User: How does this 69-residue minibinder sit on its target, a C-type lectin domain-containing protein from Sordariomycetes?

Target: MLLSITHPGRLLALLLVAHGALAQTTTGIVVMPTPLDWDNAYARCRELGYGMYPVPASPTDAVYDFVKNEPGDRFWITRRRGGSCTFMFKEPGGDLVAEAPCGEPLPAVCKMCSGDPWCP

Starting design: MSVEIDLEIRPNGVAIRRVRADLPPGEVVRARRPEDDAEIEVEHRPNNTLVVRVRIPDGTYSFLIRLRR

Predicted structure:
Amino acid sequence: MLLSITHPGRLLALLLVAHGALAQTTTGIVVMPTPLDWDNAYARCRELGYGMYPVPASPTDAVYDFVKNEPGDRFWITRRRGGSCTFMFKEPGGDLVAEAPCGEPLPAVCKMCSGDPWCP
Amino acid sequence: MSVEIDLEIRPNGVAIRRVRADLPPGEVVRARRPEDDAEIEVEHRPNNTLVVRVRIPDGTYSFLIRLRR
């Protein structure tokens, strides 16, 4: 199996294809590694065509299993309230999320909505 | 068996526009593009899930993607 990447900006690898239905992407999670303040993190998710990750409702959210191997202990997520912004903990010990000043640089989690018209 | 990934690689960002994958679960595929100084790893996990890691000089962009049938 061979995967190749071409510039500018697009990778298309055509490999040996076994016959059968091919799966297509609809949703996903991406971690942006560069620490940024909340506004810039939000803008960066949007520049990639994604949104910021929604506030997780439980520690079983797939985001927690995924980020456990990522650098950092706190990650920006979608909620902003004035000068106070919401981050998620990598390791939820009791609280899943907490607030921090929006100017603090943190890595962020975006939600992939490629091909979904509701995801700006 | 095949993996097709439509990647956009920028100096400060990586986006996946489309993924088509027909891999056995547990398989890992790796590729390298010296022109972009980029390394790509694709792992097929259970439950129609891919983990894609794209390492560029800016950093490593990690994706968790649920494939739709």

Expert: The binder's sixth strand pairs with a target strand: Ser62, Leu64 and Arg66 make backbone hydrogen bonds to target Val31, Ile29 and Thr27. Its second strand rests against target Leu48 and Tyr50, and its Arg53 forms a salt bridge with target Glu70. All structures and binding outcomes here are computed predictions, not measurements. Each step edits the best binder so far, the parent sequence, and is compared with it.

User: What about leucine in place of Ile5 and arginine in place of Asn12?

Expert: Ile5, on the first strand, grazes target Leu3, Leu11 and Leu12; loop residue Asn12 hydrogen-bonds through its backbone to target Arg44. The pair is expected to enhance affinity and is kept. Leu5 has no steady contact, and Arg12 retains the bond while bringing like charges together, so the contacts leave the gain unexplained.

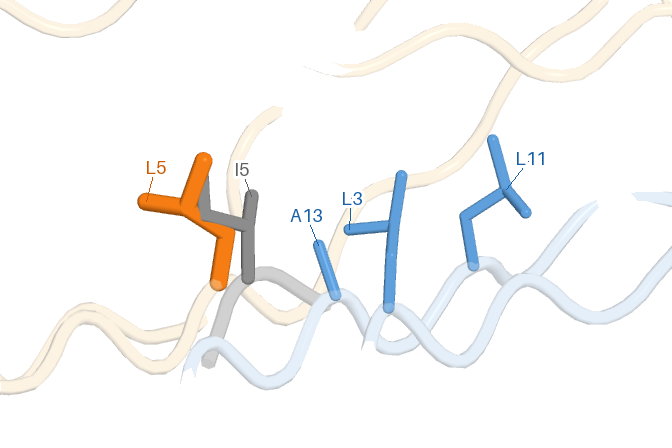
Leucine (orange) in place of Ile5 (gray), with target Leu3, Leu11 and Ala13 (blue). Here and below, any dashes link polar atoms that lie close in one sampled model; the text goes by what most predictions agree on, which may be fewer bonds.

User: And phenylalanine in place of Ser2, with valine in place of Tyr61?

Expert: Ser2 has no steady partner in the parent sequence, while sixth-strand Tyr61 lies against target Met32 and Pro33. Together the edits are predicted to impair binding severely. No reliable pose emerges; lost packing at 61 or added bulk at 2 could be responsible.

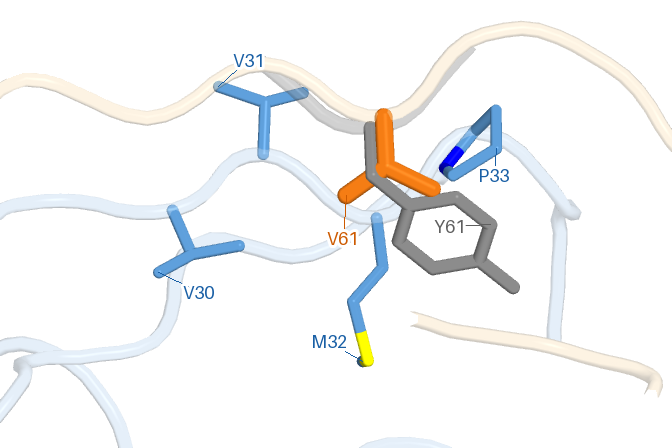
Valine in place of Tyr61, overlaid on the earlier pose beside target Met32 and Pro33.

User: What does histidine in place of Phe63 do?

Expert: Phe63, on the sixth strand, nestles against target Val30 and Met112. The edit is predicted to be harmless, but is not kept. Histidine preserves both contacts and hydrogen-bonds to target Tyr50, while binder Arg12 loses its backbone bond. A similarly sized ring apparently fits.

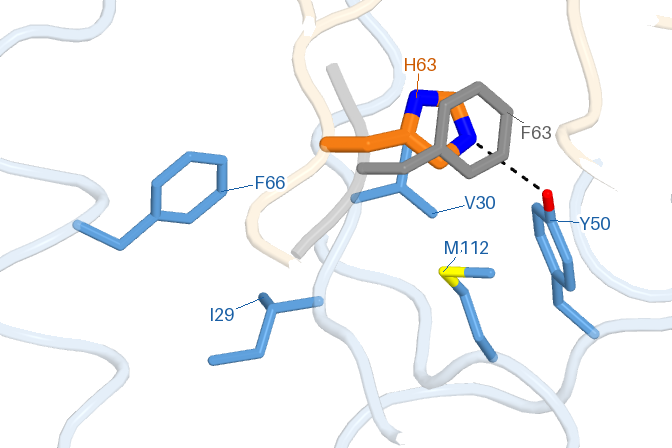
Histidine in place of Phe63, with target Val30, Tyr50 and Met112.

User: Leucine in place of Asp36?

Expert: This loop aspartate only brushes target His7. Predicted binding hardly changes, and the parent sequence stands. Leucine finds no lasting partner, suggesting that neither side chain contributes much.

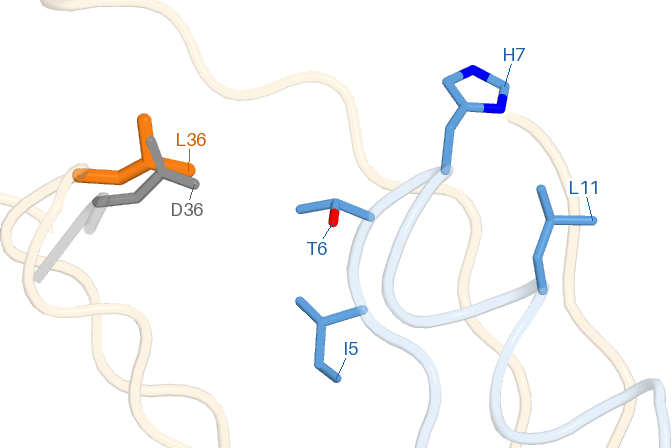
Leucine in place of Asp36, with target Ile5, Thr6 and His7.

User: How about tryptophan in place of Phe63?

Expert: This replaces the ring lying against target Val30 and Met112, and is expected to reduce affinity. Tryptophan sits on target Thr26 and Gly28 instead, and the binder shifts, gaining some contacts but losing second-strand hydrogen bonds to target Leu48 and Tyr50. The double ring is probably too large for the original site.

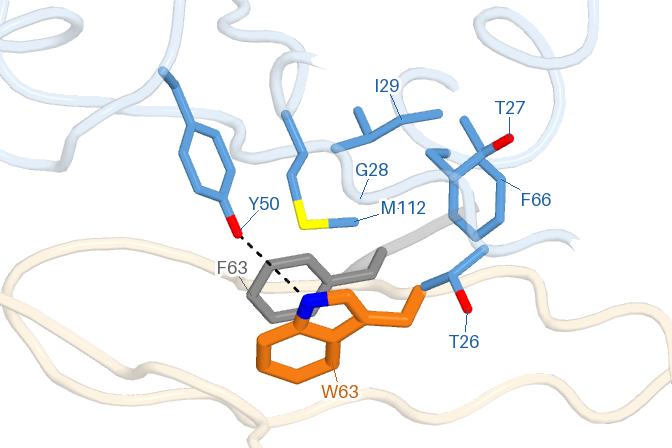
Tryptophan in place of Phe63, with target Thr26, Gly28 and Met112.

User: Valine in place of Ala31?

Expert: Ala31, on the third strand, touches target Leu3. Affinity is expected to stay level, so alanine remains. Valine also reaches target Ile5, but that extra hydrophobic contact seems to add little.

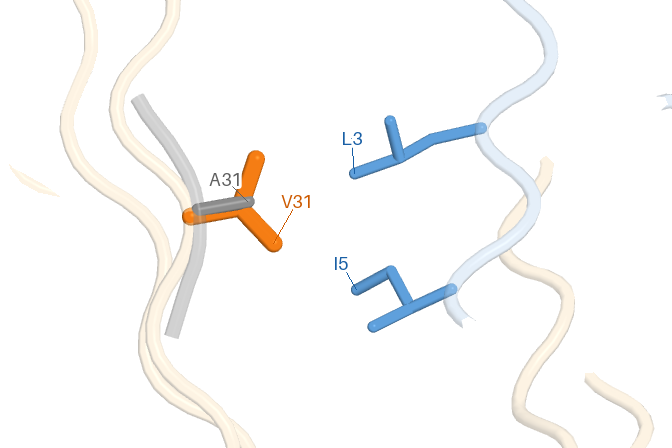
Valine in place of Ala31 near target Leu3 and Ile5, with the old binder overlaid on the new pose.

User: What happens with glutamate in place of Arg17?

Expert: From the second strand, Arg17 hydrogen-bonds to the backbone of target Leu48. The edit is predicted to be harmful. Glutamate makes no steady contact, probably because it is shorter and cannot donate a hydrogen bond to a backbone carbonyl.

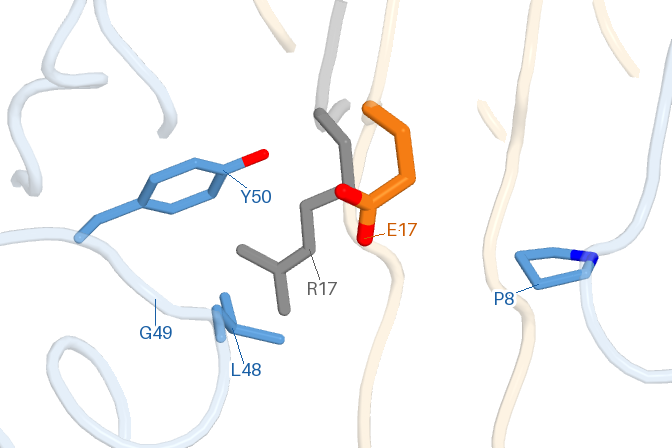
Glutamate in place of Arg17, with target Leu48, Gly49 and Tyr50.

User: Glutamine in place of Leu7, plus arginine in place of Ile9?

Expert: On the first strand, Leu7 has no steady partner and Ile9's backbone bonds to target His7. This step is expected to reduce affinity sharply. The binder has no dependable placement. Two polar replacements might weaken its own hydrophobic core, though neither is tested alone.

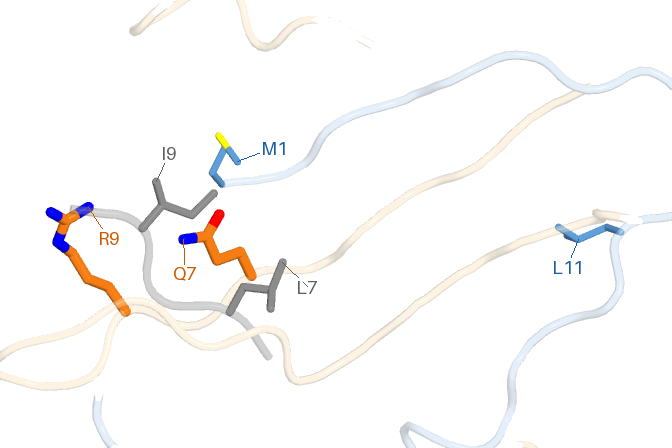
Glutamine in place of Leu7 and arginine in place of Ile9, with target Met1 and Leu11.

User: Phenylalanine in place of Asp36 and glutamate in place of Arg66?

Expert: Asp36 skims target His7, and Arg66 pairs backbones with target Thr27. The combination is predicted to improve binding and becomes the parent sequence. Glu66 keeps that pairing and Phe36 has no stable contact, so the interface offers no clear explanation.

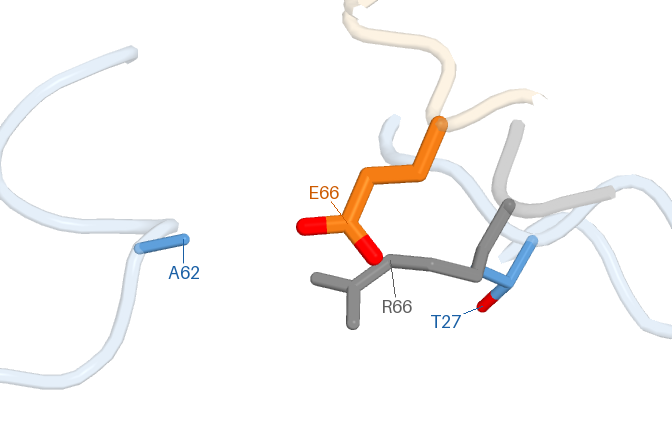
Glutamate in place of Arg66, with target Thr27 and Ala62.

User: What about glutamate in place of Leu5 and valine in place of Ile65?

Expert: Leu5 grazes target Ile5, while sixth-strand Ile65 presses against target Thr26 and Met112. These edits are predicted to be very harmful. With no trustworthy pose, the cause is uncertain: charge at 5 may disturb the fold, or valine may underfill the space beside target Met112.

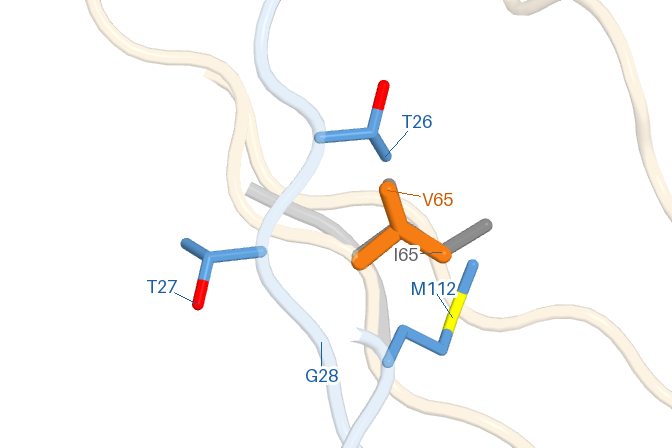
Valine in place of Ile65, overlaid on the earlier pose beside target Thr26 and Met112.

User: Leucine in place of Arg33, with valine in place of Phe36?

Expert: Third-strand Arg33 scarcely reaches target Ile5, and Phe36 has no regular partner. The pair is predicted to be harmless and is left behind. Leu33 meets target Leu3, apparently to little net effect, while Val36 stays unengaged.

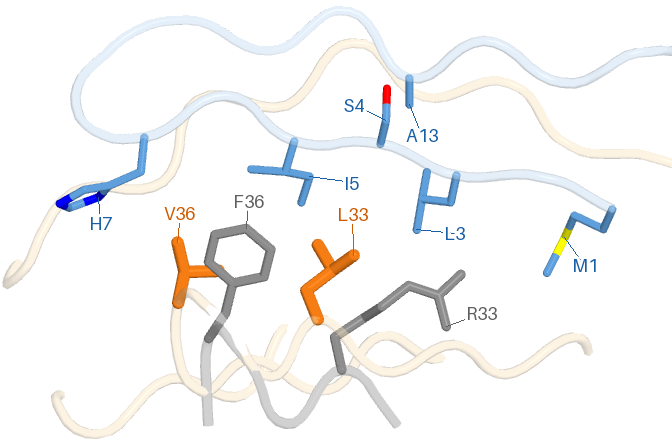
Leucine in place of Arg33 and valine in place of Phe36, with target Leu3, Ile5 and His7.

User: Aspartate in place of Asn48?

Expert: Asn48, on the fifth strand, makes no lasting target contact. Expected affinity is about the same, so asparagine stays. Aspartate is equally detached, although the pose shifts and binder Val29 and Ala31 meet target Met1 and Leu3, respectively.

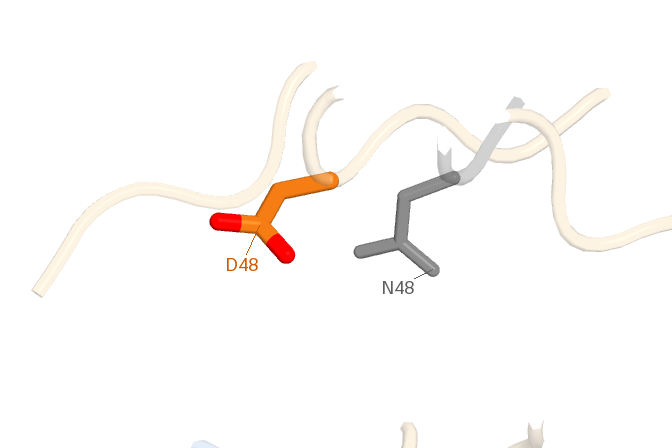
Aspartate in place of Asn48, with no target residue close enough to draw.

User: And phenylalanine in place of Leu7, with glutamate in place of Arg33?

Expert: Leu7 lightly touches target Leu3, as Arg33 does target Ile5. The step is predicted to impair binding. Both new residues contact target Met1, with Phe7 adding a backbone bond there and packing against target Leu3. However, the pose shifts and binder Ser62 leaves target Phe66, which may outweigh those gains.

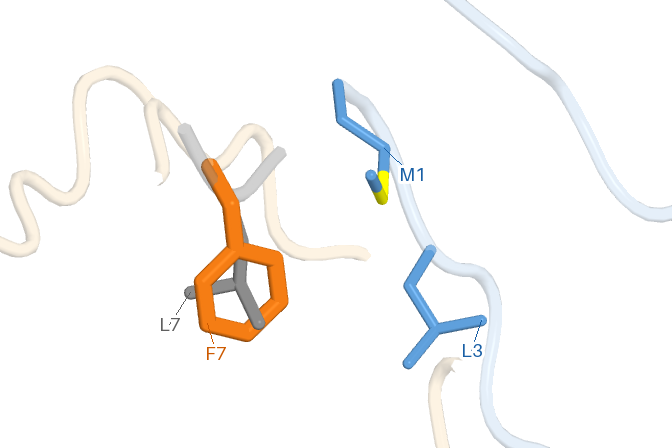
Phenylalanine in place of Leu7, with target Met1 and Leu3.

User: Glycine in place of Ser62 and leucine in place of Arg68?

Expert: Ser62 pairs with target Val31, touches target Phe66 and hydrogen-bonds to target Glu70; Arg68, in the tail, brushes target Gln24 and Thr25. The edits are expected to reduce affinity. Leu68 gains packing and a backbone bond with target Thr25, but Gly62 keeps only its pairing. Losing serine's side chain and loosening the strand is a plausible cause.

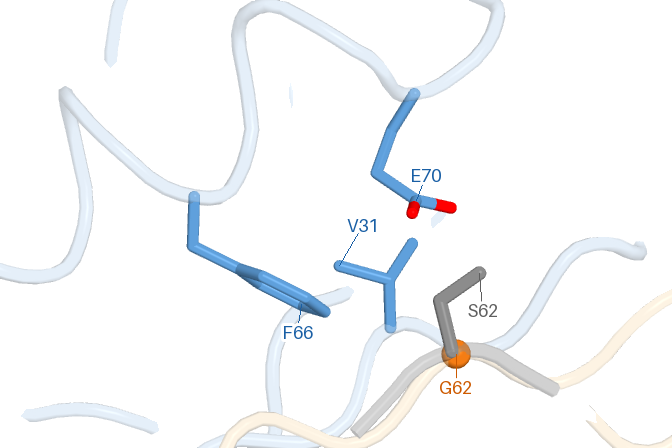
Glycine in place of Ser62, with target Val31, Phe66 and Glu70.

User: Aspartate in place of Glu8?

Expert: First-strand Glu8 has no steady target partner. No real change in binding is predicted, and the parent sequence stands. Aspartate also finds none, so side-chain length seems unimportant here.

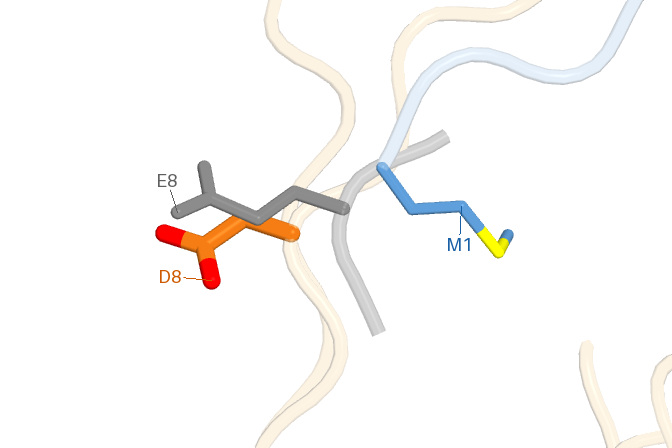
Aspartate in place of Glu8, with target Met1.

User: What about alanine in place of Val19, isoleucine in place of Val51, glutamine in place of Tyr61 and glutamate in place of Arg68?

Expert: Tyr61 covers target Met32 and Pro33. The others make glancing contacts: second-strand Val19 with target Thr26, fifth-strand Val51 with target Phe66, and Arg68 with target Gln24 and Thr25. The set is predicted to be helpful and carries forward.

Ile51 now packs against target Phe66, Gln61 retains target Met32, and Ala19 and Glu68 remain marginal. The pose shifts, costing binder Arg12 its backbone bond but pairing binder Leu5 and Leu7 with target Leu3 and Met1. Fuller hydrophobic packing and extra strand pairing may explain the gain, though no single edit can be credited.

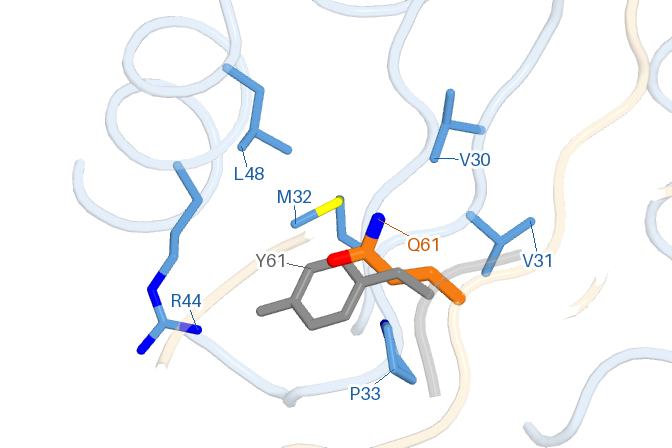
Glutamine in place of Tyr61, with target Met32 and Pro33.

User: Isoleucine in place of Leu7?

Expert: Leu7 now pairs with target Met1 and leans on both it and target Leu3. The swap is predicted to be harmless, but is not adopted. Isoleucine retains the pairing and the target Leu3 contact, which may suffice, although binder Arg12 loses a salt bridge to target Glu47 and binder Ile40 leaves target Leu3.

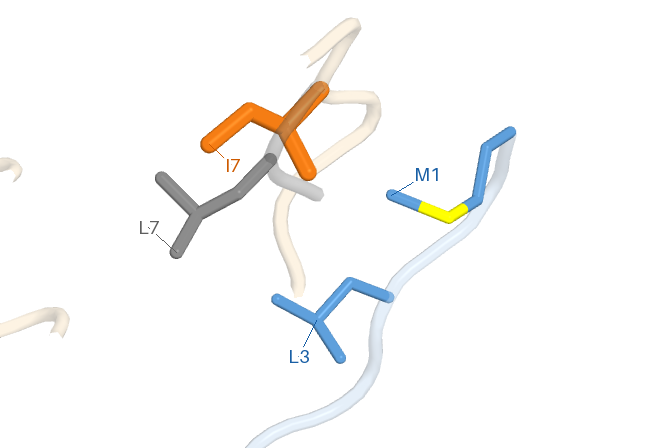
Isoleucine in place of Leu7, with target Met1 and Leu3.

User: Lysine in place of Glu8, valine in place of Ala15, lysine in place of Arg20 and leucine in place of Phe63?

Expert: Glu8 is unengaged. On the second strand, Ala15 tucks against target Leu48 and Tyr50, and Arg20 against target Leu22; Phe63 contacts target Val30 and Met112. This combination is predicted to impair binding greatly. No convincing pose remains. Crowding at 15 or losing the ring at 63 could contribute, but the effects cannot be separated.

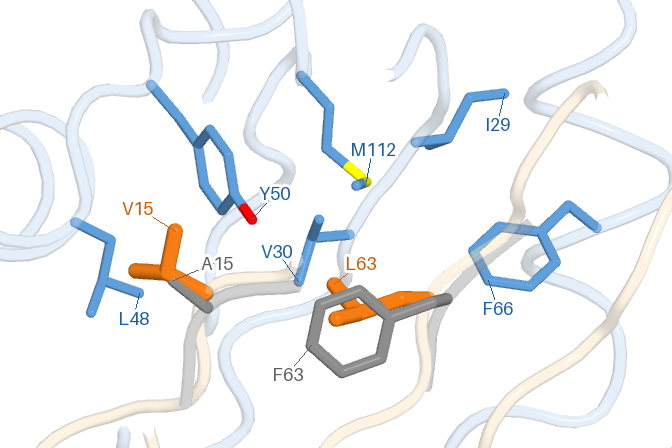
Leucine in place of Phe63 and valine in place of Ala15, overlaid on the earlier pose with target Val30, Leu48, Tyr50 and Met112.

User: Arginine in place of His44?

Expert: Binder His44, on the fourth strand, has no steady target contact. The edit is expected to enhance affinity and is kept. Arginine has none either, so contacts do not explain the improvement.

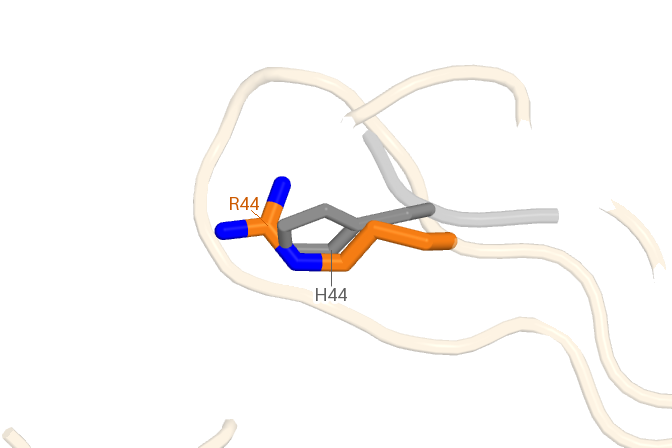
Arginine in place of His44, with no target residue close enough to draw.

User: Which design comes out best?

Expert: That latest one, with a confidently modeled interface and far better predicted binding than the start: MSVELDLEIRPRGVAIRRARADLPPGEVVRARRPEFDAEIEVERRPNNTLIVRVRIPDGTQSFLIELER

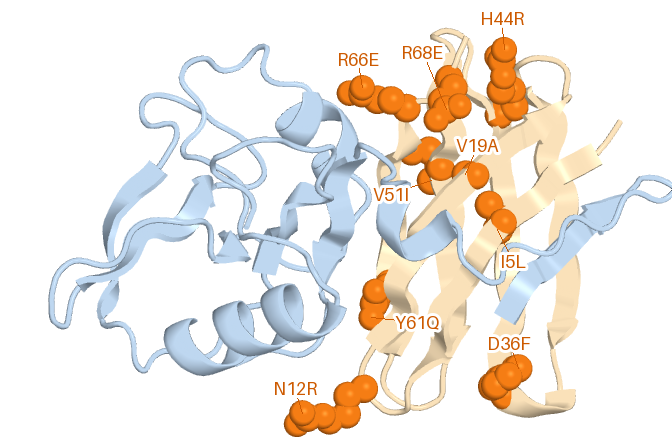
The final complex, with the target pale blue, the binder pale orange and side chains that differ from the start as orange spheres.

User: What does this target want from a binder?

Expert: The predictions favor backbone pairing along two stretches: binder 62, 64 and 66 with target Val31, Ile29 and Thr27, and the binder's first strand with the target's N-terminal segment. They favor hydrophobic side chains at binder 51 and 64 against target Phe66, isoleucine at 65 against target Met112, and a single ring at 63 over target Val30. Around these, the favored binder keeps a small Ala15 beside target Leu48 and Tyr50, Arg17 bonding to the target backbone, and Ser62 and Arg53 engaging target Glu70.

They argue against tryptophan at binder 63 and glutamate at 17. Less certainly, since these come from combined edits, they disfavor glycine at 62 and polar residues at 5, 7 and 9. Added contacts elsewhere bring no predicted benefit when the central ones are lost.